Client: The target is a transmembrane regulator from Salmonella enterica I, or possibly one domain of it: MSQNNYLIDKRVILDCERMTLSCAGESITISESERSLLIAFYEGLFKKDDLINYVWGRKGVVVSDASYYKLINQLRGSFDKIGLKGASVVTRPRVGVLLSVSIETVE

The starting binder is an antibody Fv: VH: DVQLVESGGGLVQPGGSRKLSCSASGFTFSNNQMHWVRQAPEKGLEWVAYILRGGNIGYYADTVKGRFTISRDDPKNTLFLQMTSLRSEDTAMYYCVRQYKGPDLREDYFWGQGTTLTVSS VL: DIVMTQATSSVPVTPGESVSISCRSSKSLENLNGDNRLYWFLQRPGQSPQLLIYRASNRASGVPDRFSGSGSGTAFTLTISRLEAEDVGVYYCMQNLDQRHTFGAGTKLELK

Predicted starting complex, target first:
Amino acid sequence: MSQNNYLIDKRVILDCERMTLSCAGESITISESERSLLIAFYEGLFKKDDLINYVWGRKGVVVSDASYYKLINQLRGSFDKIGLKGASVVTRPRVGVLLSVSIETVE
Amino acid sequence: DVQLVESGGGLVQPGGSRKLSCSASGFTFSNNQMHWVRQAPEKGLEWVAYILRGGNIGYYADTVKGRFTISRDDPKNTLFLQMTSLRSEDTAMYYCVRQYKGPDLREDYFWGQGTTLTVSS
Amino acid sequence: DIVMTQATSSVPVTPGESVSISCRSSKSLENLNGDNRLYWFLQRPGQSPQLLIYRASNRASGVPDRFSGSGSGTAFTLTISRLEAEDVGVYYCMQNLDQRHTFGAGTKLELK
């Protein structure tokens, strides 16, 4: 039941079950961690520790800061591939990371 | 229609424990952040805790941290608040609250009718 | 925690008048996306609270257009034009900027 899908920037569909981003007939696959990170942004999380806990900690997985920064860069790459611009994943030093585009549920 | 029905309140002695429940219907429970908010007699609203969707990550007010645990059972559409080390200051009406985030960035908060907890010797 | 300050006194009102209620926060409620995370709730006598305004200026579903919200940063106002008898009750502002939420103390509107 919890397979909610999301609409990003009012044009890109995140399909949580298939783990894809799609737009205008094009589709790419993203990782489970990328899916979790996008959902964390939807939940309103932006601080590094909260994002790490959501993506990994709640599943009992401990990761390094390097893994976190790698995931951020991975998501930027996926955004570039589907036309969302990697710059939409914005790092604010000493504050956190956020999306500069909307993310909302699809009903 | 969205319905939230709280239960489990009543009279408890200081130092005691109590588990509140909230039965939810009329929406996809697993897709929502859920909150507990309380209101002491003749007082204002105080946020107590909320829980993220999809997991057991909860956030708490300082006044209850370490004593209260928020949890959810998504298959049963139920929200819980496990309370321990209860104090007279915990006496309040406890509301179950659904935080709705919908299309076009619309938001709403849907409140149950509350259940009363009285902590008294 | 972010402290939310409202007038805590009762404000006597008469149906048909316009009323404004103020709320101030101890720090800016503007998040990283530029949204002001300020919310207004009404609790009518004997009822559960209901949301009136989300993100400072947006009316929740079903809320009459006589309710409007304004402000940004640390200072916010709820305005009720053409007040009706059913609008009496306690008005609370709330912030959800961080994971730890806080309410103001409430402003009571009651008929003269």

Where do they meet?

Consultant: Every structure and binding effect here is computed, not measured. Numbering runs sequentially along each chain, not by an antibody scheme. The heavy chain covers a helical patch around target Tyr42, Glu43, Asp50 and Tyr54, and its CDR-H3 loop extends toward target Glu104. The light chain meets target Leu45, Arg92 and Leu98.

Client: The first design changes heavy tyrosine 100 to phenylalanine, light leucine 32 to threonine and light leucine 97 to isoleucine. What does that do to the strength of the complex?

Consultant: It is predicted to weaken it greatly. Originally, light Leu32 rests against target Arg92 and Leu98, while heavy Tyr100 grazes target Glu107 and light Leu97 grazes target Phe46. The variant cannot be placed reliably, and no single edit can be blamed. The start remains the reference, meaning the best design so far.

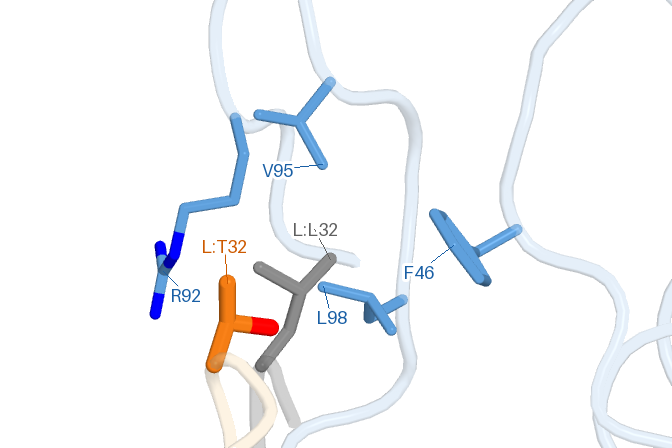
Light leucine 32 to threonine, with the old side chain gray, the new one orange, and target Phe46, Arg92, Val95 and Leu98 blue. Only one of the repeated predictions is pictured each time, with dashes for its possible hydrogen bonds; the text goes by what most predictions agree on, which may be fewer bonds.

Client: Suppose we change heavy lysine 101 to threonine. Would this be a poorer binder?

Consultant: Yes, a far poorer one in the predictions. Heavy Lys101 lies against target Tyr42 and hydrogen-bonds to its backbone. Short, branched threonine probably lacks that reach, though no dependable structure emerges to show it.

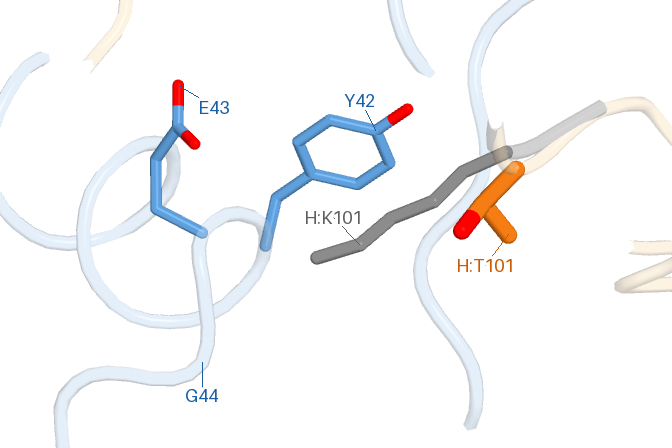
Heavy lysine 101 to threonine, laid onto the earlier pose beside target Tyr42, Glu43 and Gly44.

Client: What do you predict for target engagement with heavy glycine 58 to alanine?

Consultant: Much stronger engagement is expected, so this becomes the reference. The contacts don't explain it: neither residue steadily touches the target, heavy Arg53 loses its packing against target Glu43, and the heavy Lys101 backbone loses a hydrogen bond to target Tyr42. Alanine may stiffen CDR-H2 in a useful shape.

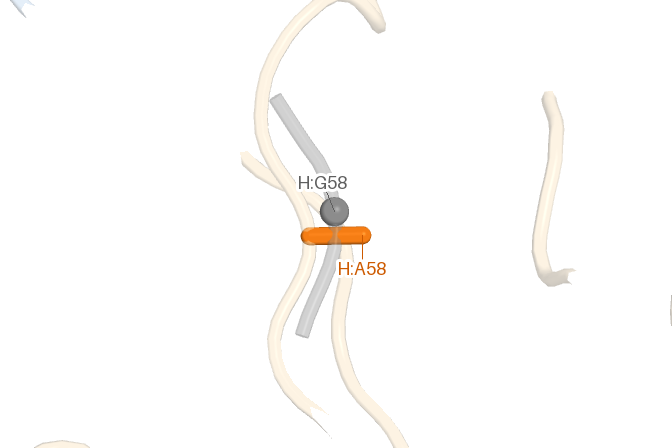
Heavy glycine 58 to alanine, with no target residue close enough to draw.

Client: What does heavy proline 103 to glutamate do to the complex?

Consultant: It sharply weakens predicted binding. The proline just brushes target Glu104, and the variant has no trustworthy placement. A negative charge beside that acidic residue may be repelled.

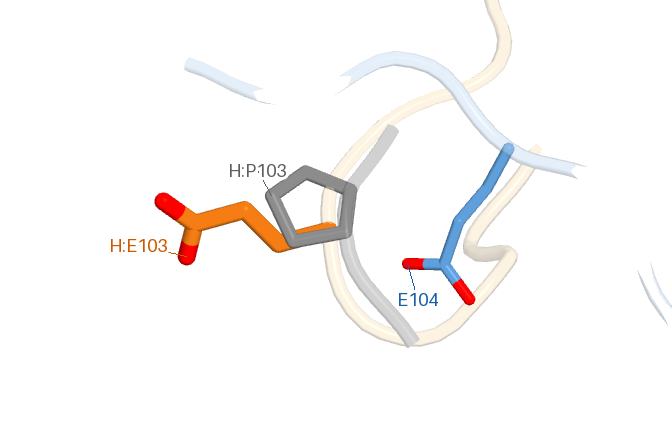
Heavy proline 103 to glutamate, laid onto the earlier pose near target Glu104.

Client: Would light leucine 97 to tyrosine make a poorer binder?

Consultant: No, a better one by prediction, and the edit joins the reference. Leucine grazes target Phe46, while tyrosine grazes both that and target Val95. The larger ring may suit this hydrophobic edge, but the contacts are faint, and light Asp98 stops packing against target Phe46, so the explanation is tentative.

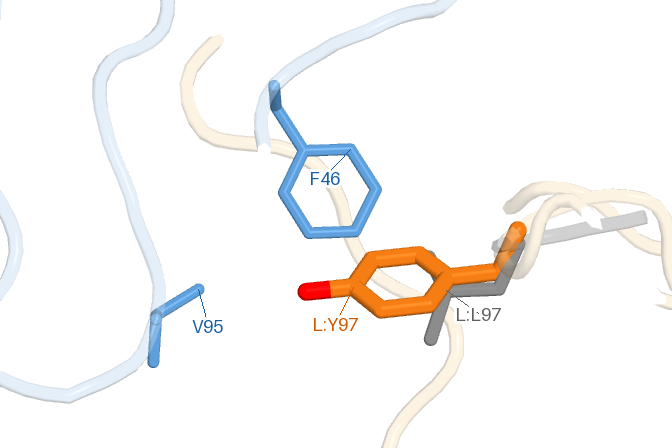
Light leucine 97 to tyrosine beside target Phe46 and Val95.

Client: Predict the consequence of heavy proline 103 to arginine.

Consultant: Probably no change in engagement, so proline stays. In the current reference it leans on target Glu107, whereas arginine only skims target Glu104 and Glu107. Heavy Asp104 loses its salt bridge to target Lys10, and light Gln99 its hydrogen bond to the target Gly44 backbone. Tolerance of arginine suggests that glutamate's problem is its charge more than the loss of proline.

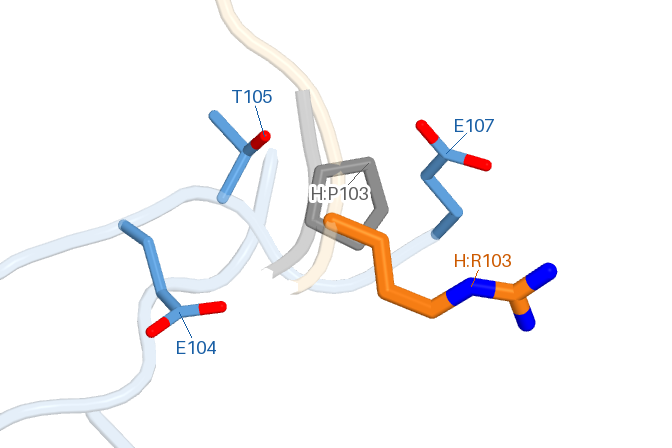
Heavy proline 103 to arginine near target Glu104, Thr105 and Glu107.

Client: How does heavy tyrosine 59 to valine affect the strength of the complex?

Consultant: The modelled complex is much weaker. Heavy Tyr59 sits against target Leu45 and Asp50 and hydrogen-bonds to the aspartate. Valine has neither the ring nor the hydroxyl, which plausibly explains why no convincing binding arrangement appears.

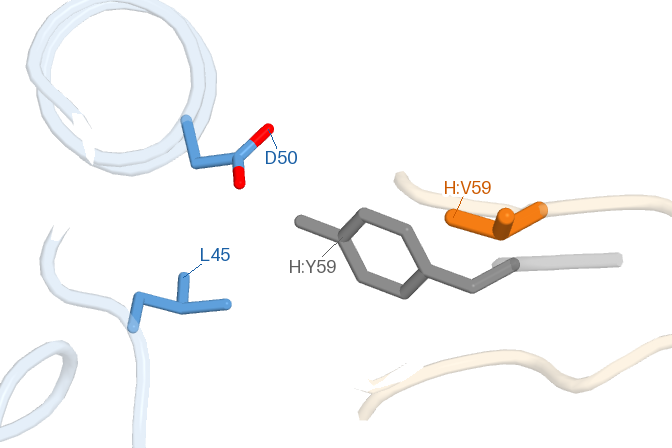
Heavy tyrosine 59 to valine beside target Leu45 and Asp50.

Client: Suppose heavy glycine 54 to arginine were present. Would binding suffer?

Consultant: No, it is predicted to be about as good as before. Glycine makes no lasting contact. Arginine brings its positive charge near target Arg58, while heavy Arg53 regains packing against target Glu43. Those effects may cancel, and the reference stands.

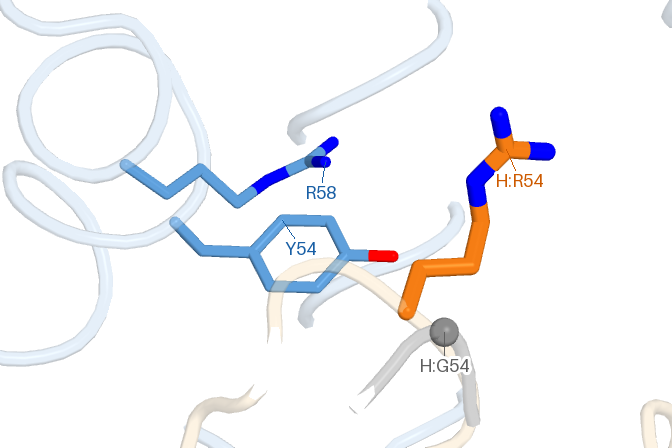
Heavy glycine 54 to arginine near target Tyr54 and Arg58.

Client: What should heavy isoleucine 57 to valine mean for engagement?

Consultant: No notable change is expected. Isoleucine touches target Tyr54 and Arg58. The shorter valine keeps only the latter, but heavy Asn56 also settles against target Arg58, perhaps compensating. Isoleucine stays.

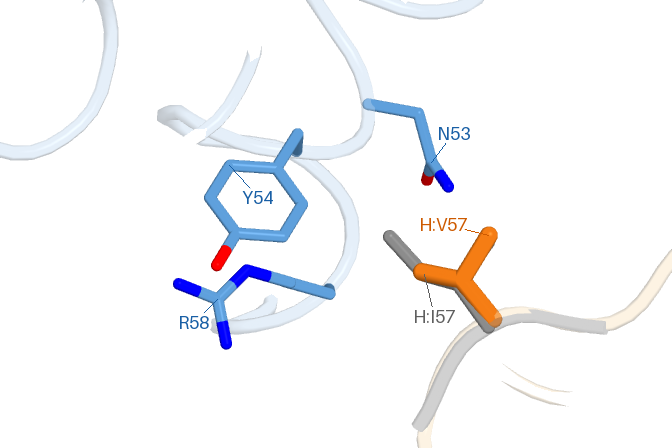
Heavy isoleucine 57 to valine beside target Asn53, Tyr54 and Arg58.

Client: What does heavy lysine 101 to valine do to the complex?

Consultant: Computed binding falls steeply. Lysine supplies packing against target Tyr42 and a hydrogen bond to its backbone, and the variant's placement is uncertain. Polar threonine and nonpolar valine fare alike, which suggests that a short, branched side chain cannot do this job.

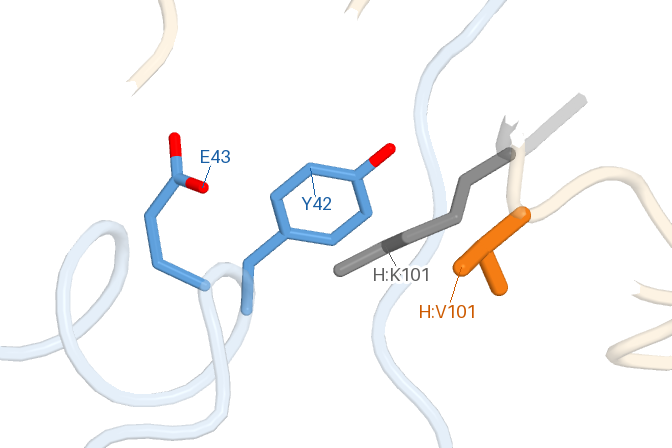
Heavy lysine 101 to valine near target Tyr42 and Glu43.

Client: Would the binder be poorer with heavy leucine 105 to tryptophan?

Consultant: Yes, it is predicted to be poorer. Both side chains lie against target Ser102 and Glu104, and tryptophan even adds a hydrogen bond to that glutamate. The contacts don't account for the loss, though the bulky ring may fit awkwardly.

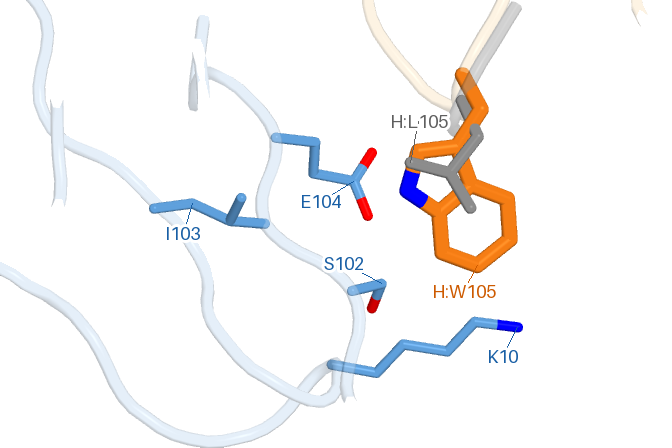
Heavy leucine 105 to tryptophan among target Lys10, Ser102, Ile103 and Glu104.

Client: Predict engagement for a design combining heavy glycine 54 to arginine, heavy glycine 55 to alanine and heavy aspartate 104 to glycine.

Consultant: Stronger engagement is expected, and all three enter the reference. Heavy Arg54 hydrogen-bonds to the target Ser2 backbone, where glycine has no steady partner. Heavy position 55 stays out of lasting contact. Heavy Gly104 gives up the salt bridge to target Lys10 but keeps its backbone hydrogen bond to target Glu104.

Elsewhere, heavy Asn31 gains a hydrogen bond to target Asn4, and packing returns between heavy Arg53 and target Glu43 and between light Asp98 and target Phe46. Light Leu32 leaves target Arg92. Removing an acid near target Glu104 might help, but no edit can take the credit, and the arginine alone is neutral.

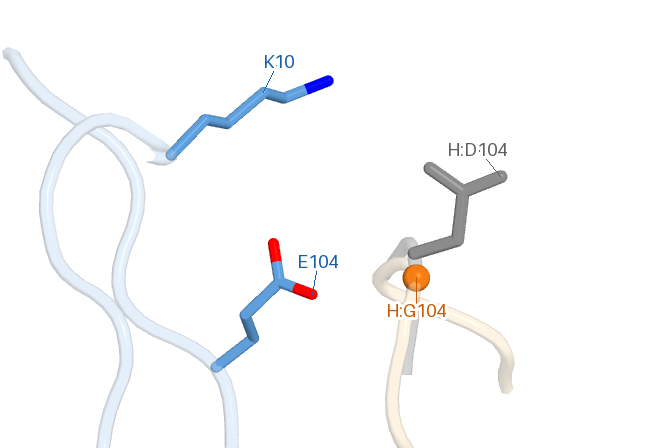
Heavy aspartate 104 to glycine beside target Lys10 and Glu104.

Client: What does light asparagine 31 to leucine do to predicted binding strength?

Consultant: Nothing notable in the predictions. Neither side chain holds a contact with the target, so the added hydrophobic surface seems to go unused. Asparagine stays.

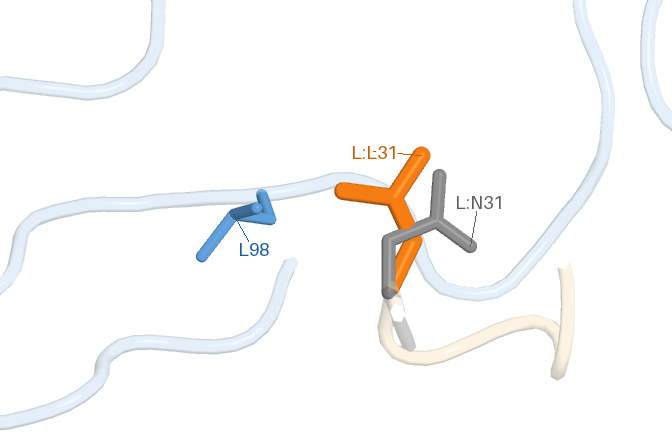
Light asparagine 31 to leucine near target Leu98.

Client: Suppose heavy isoleucine 57 to valine is made on this newer reference. Is the binder poorer?

Consultant: No, predicted binding is again about the same. Contact with target Tyr54 goes and that with target Arg58 remains, so the extra methyl group appears dispensable. The reference is unchanged.

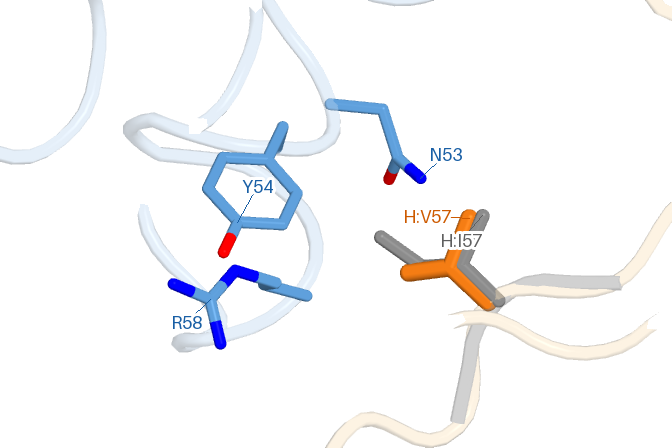
Heavy isoleucine 57 to valine with target Asn53, Tyr54 and Arg58.

Client: What follows for engagement from heavy asparagine 31 to arginine, heavy alanine 55 to phenylalanine and heavy proline 103 to aspartate?

Consultant: Much weaker engagement is predicted. Heavy Arg31 keeps the hydrogen bond to target Asn4, presses against it and adds a salt bridge to target Glu107. Heavy Phe55 newly meets target Tyr54 and Arg58. Heavy Asp103, like proline, only brushes target Glu104 and Thr105.

Other contacts shift both ways: light Leu32 trades target Ser100 for Arg92, for example, while heavy Arg54 loses target Ser2 and heavy Leu105 loses target Glu104. An acid at heavy 103 is a reasonable suspect, given the glutamate result, but this design doesn't isolate it.

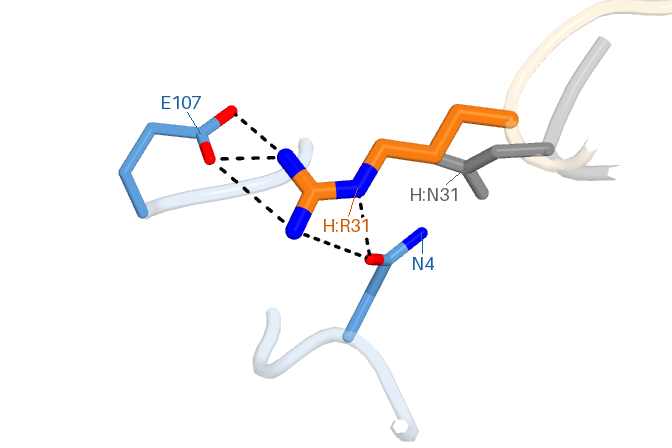
Heavy asparagine 31 to arginine beside target Asn4 and Glu107.

Client: Which design is best overall?

Consultant: The one carrying heavy Arg54, Ala55, Ala58 and Gly104 with light Tyr97: VH: DVQLVESGGGLVQPGGSRKLSCSASGFTFSNNQMHWVRQAPEKGLEWVAYILRRANIAYYADTVKGRFTISRDDPKNTLFLQMTSLRSEDTAMYYCVRQYKGPGLREDYFWGQGTTLTVSS VL: DIVMTQATSSVPVTPGESVSISCRSSKSLENLNGDNRLYWFLQRPGQSPQLLIYRASNRASGVPDRFSGSGSGTAFTLTISRLEAEDVGVYYCMQNYDQRHTFGAGTKLELK

It is predicted to bind far better than the start, with a confidently modelled interface.

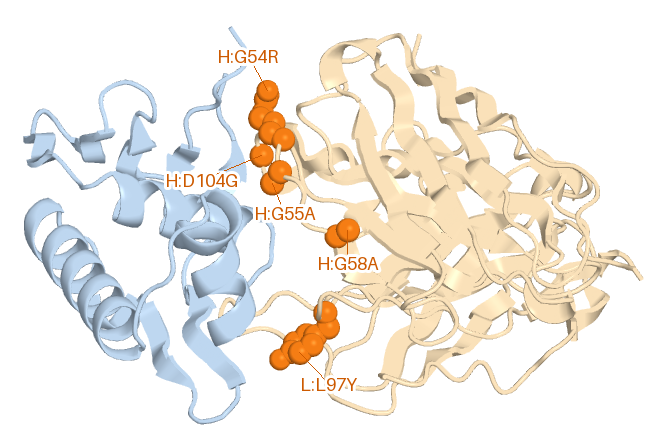
The final complex, with the target pale blue, the binder pale orange and side chains that differ from the start as orange spheres.

Client: So what does this target want from a binder?

Consultant: The predictions favor a long lysine at heavy 101 against target Tyr42, and a tyrosine at heavy 59 offering a ring to target Leu45 and a hydrogen bond to target Asp50. Heavy Gln33 and Arg53 give target Glu43 polar and positive partners, while heavy Leu52 and light Leu32 add hydrophobic packing, though none of these four is tested alone. Moderate aliphatic side chains suit heavy 57 and 105.

The predictions also favor alanine at heavy 58, tyrosine at light 97 and, as a set, heavy Arg54, Ala55 and Gly104, so positions with little direct contact deserve attention. They argue against short, branched residues at heavy 59 or 101, an acid at heavy 103 and tryptophan at heavy 105, and against assuming that added contacts improve predicted binding.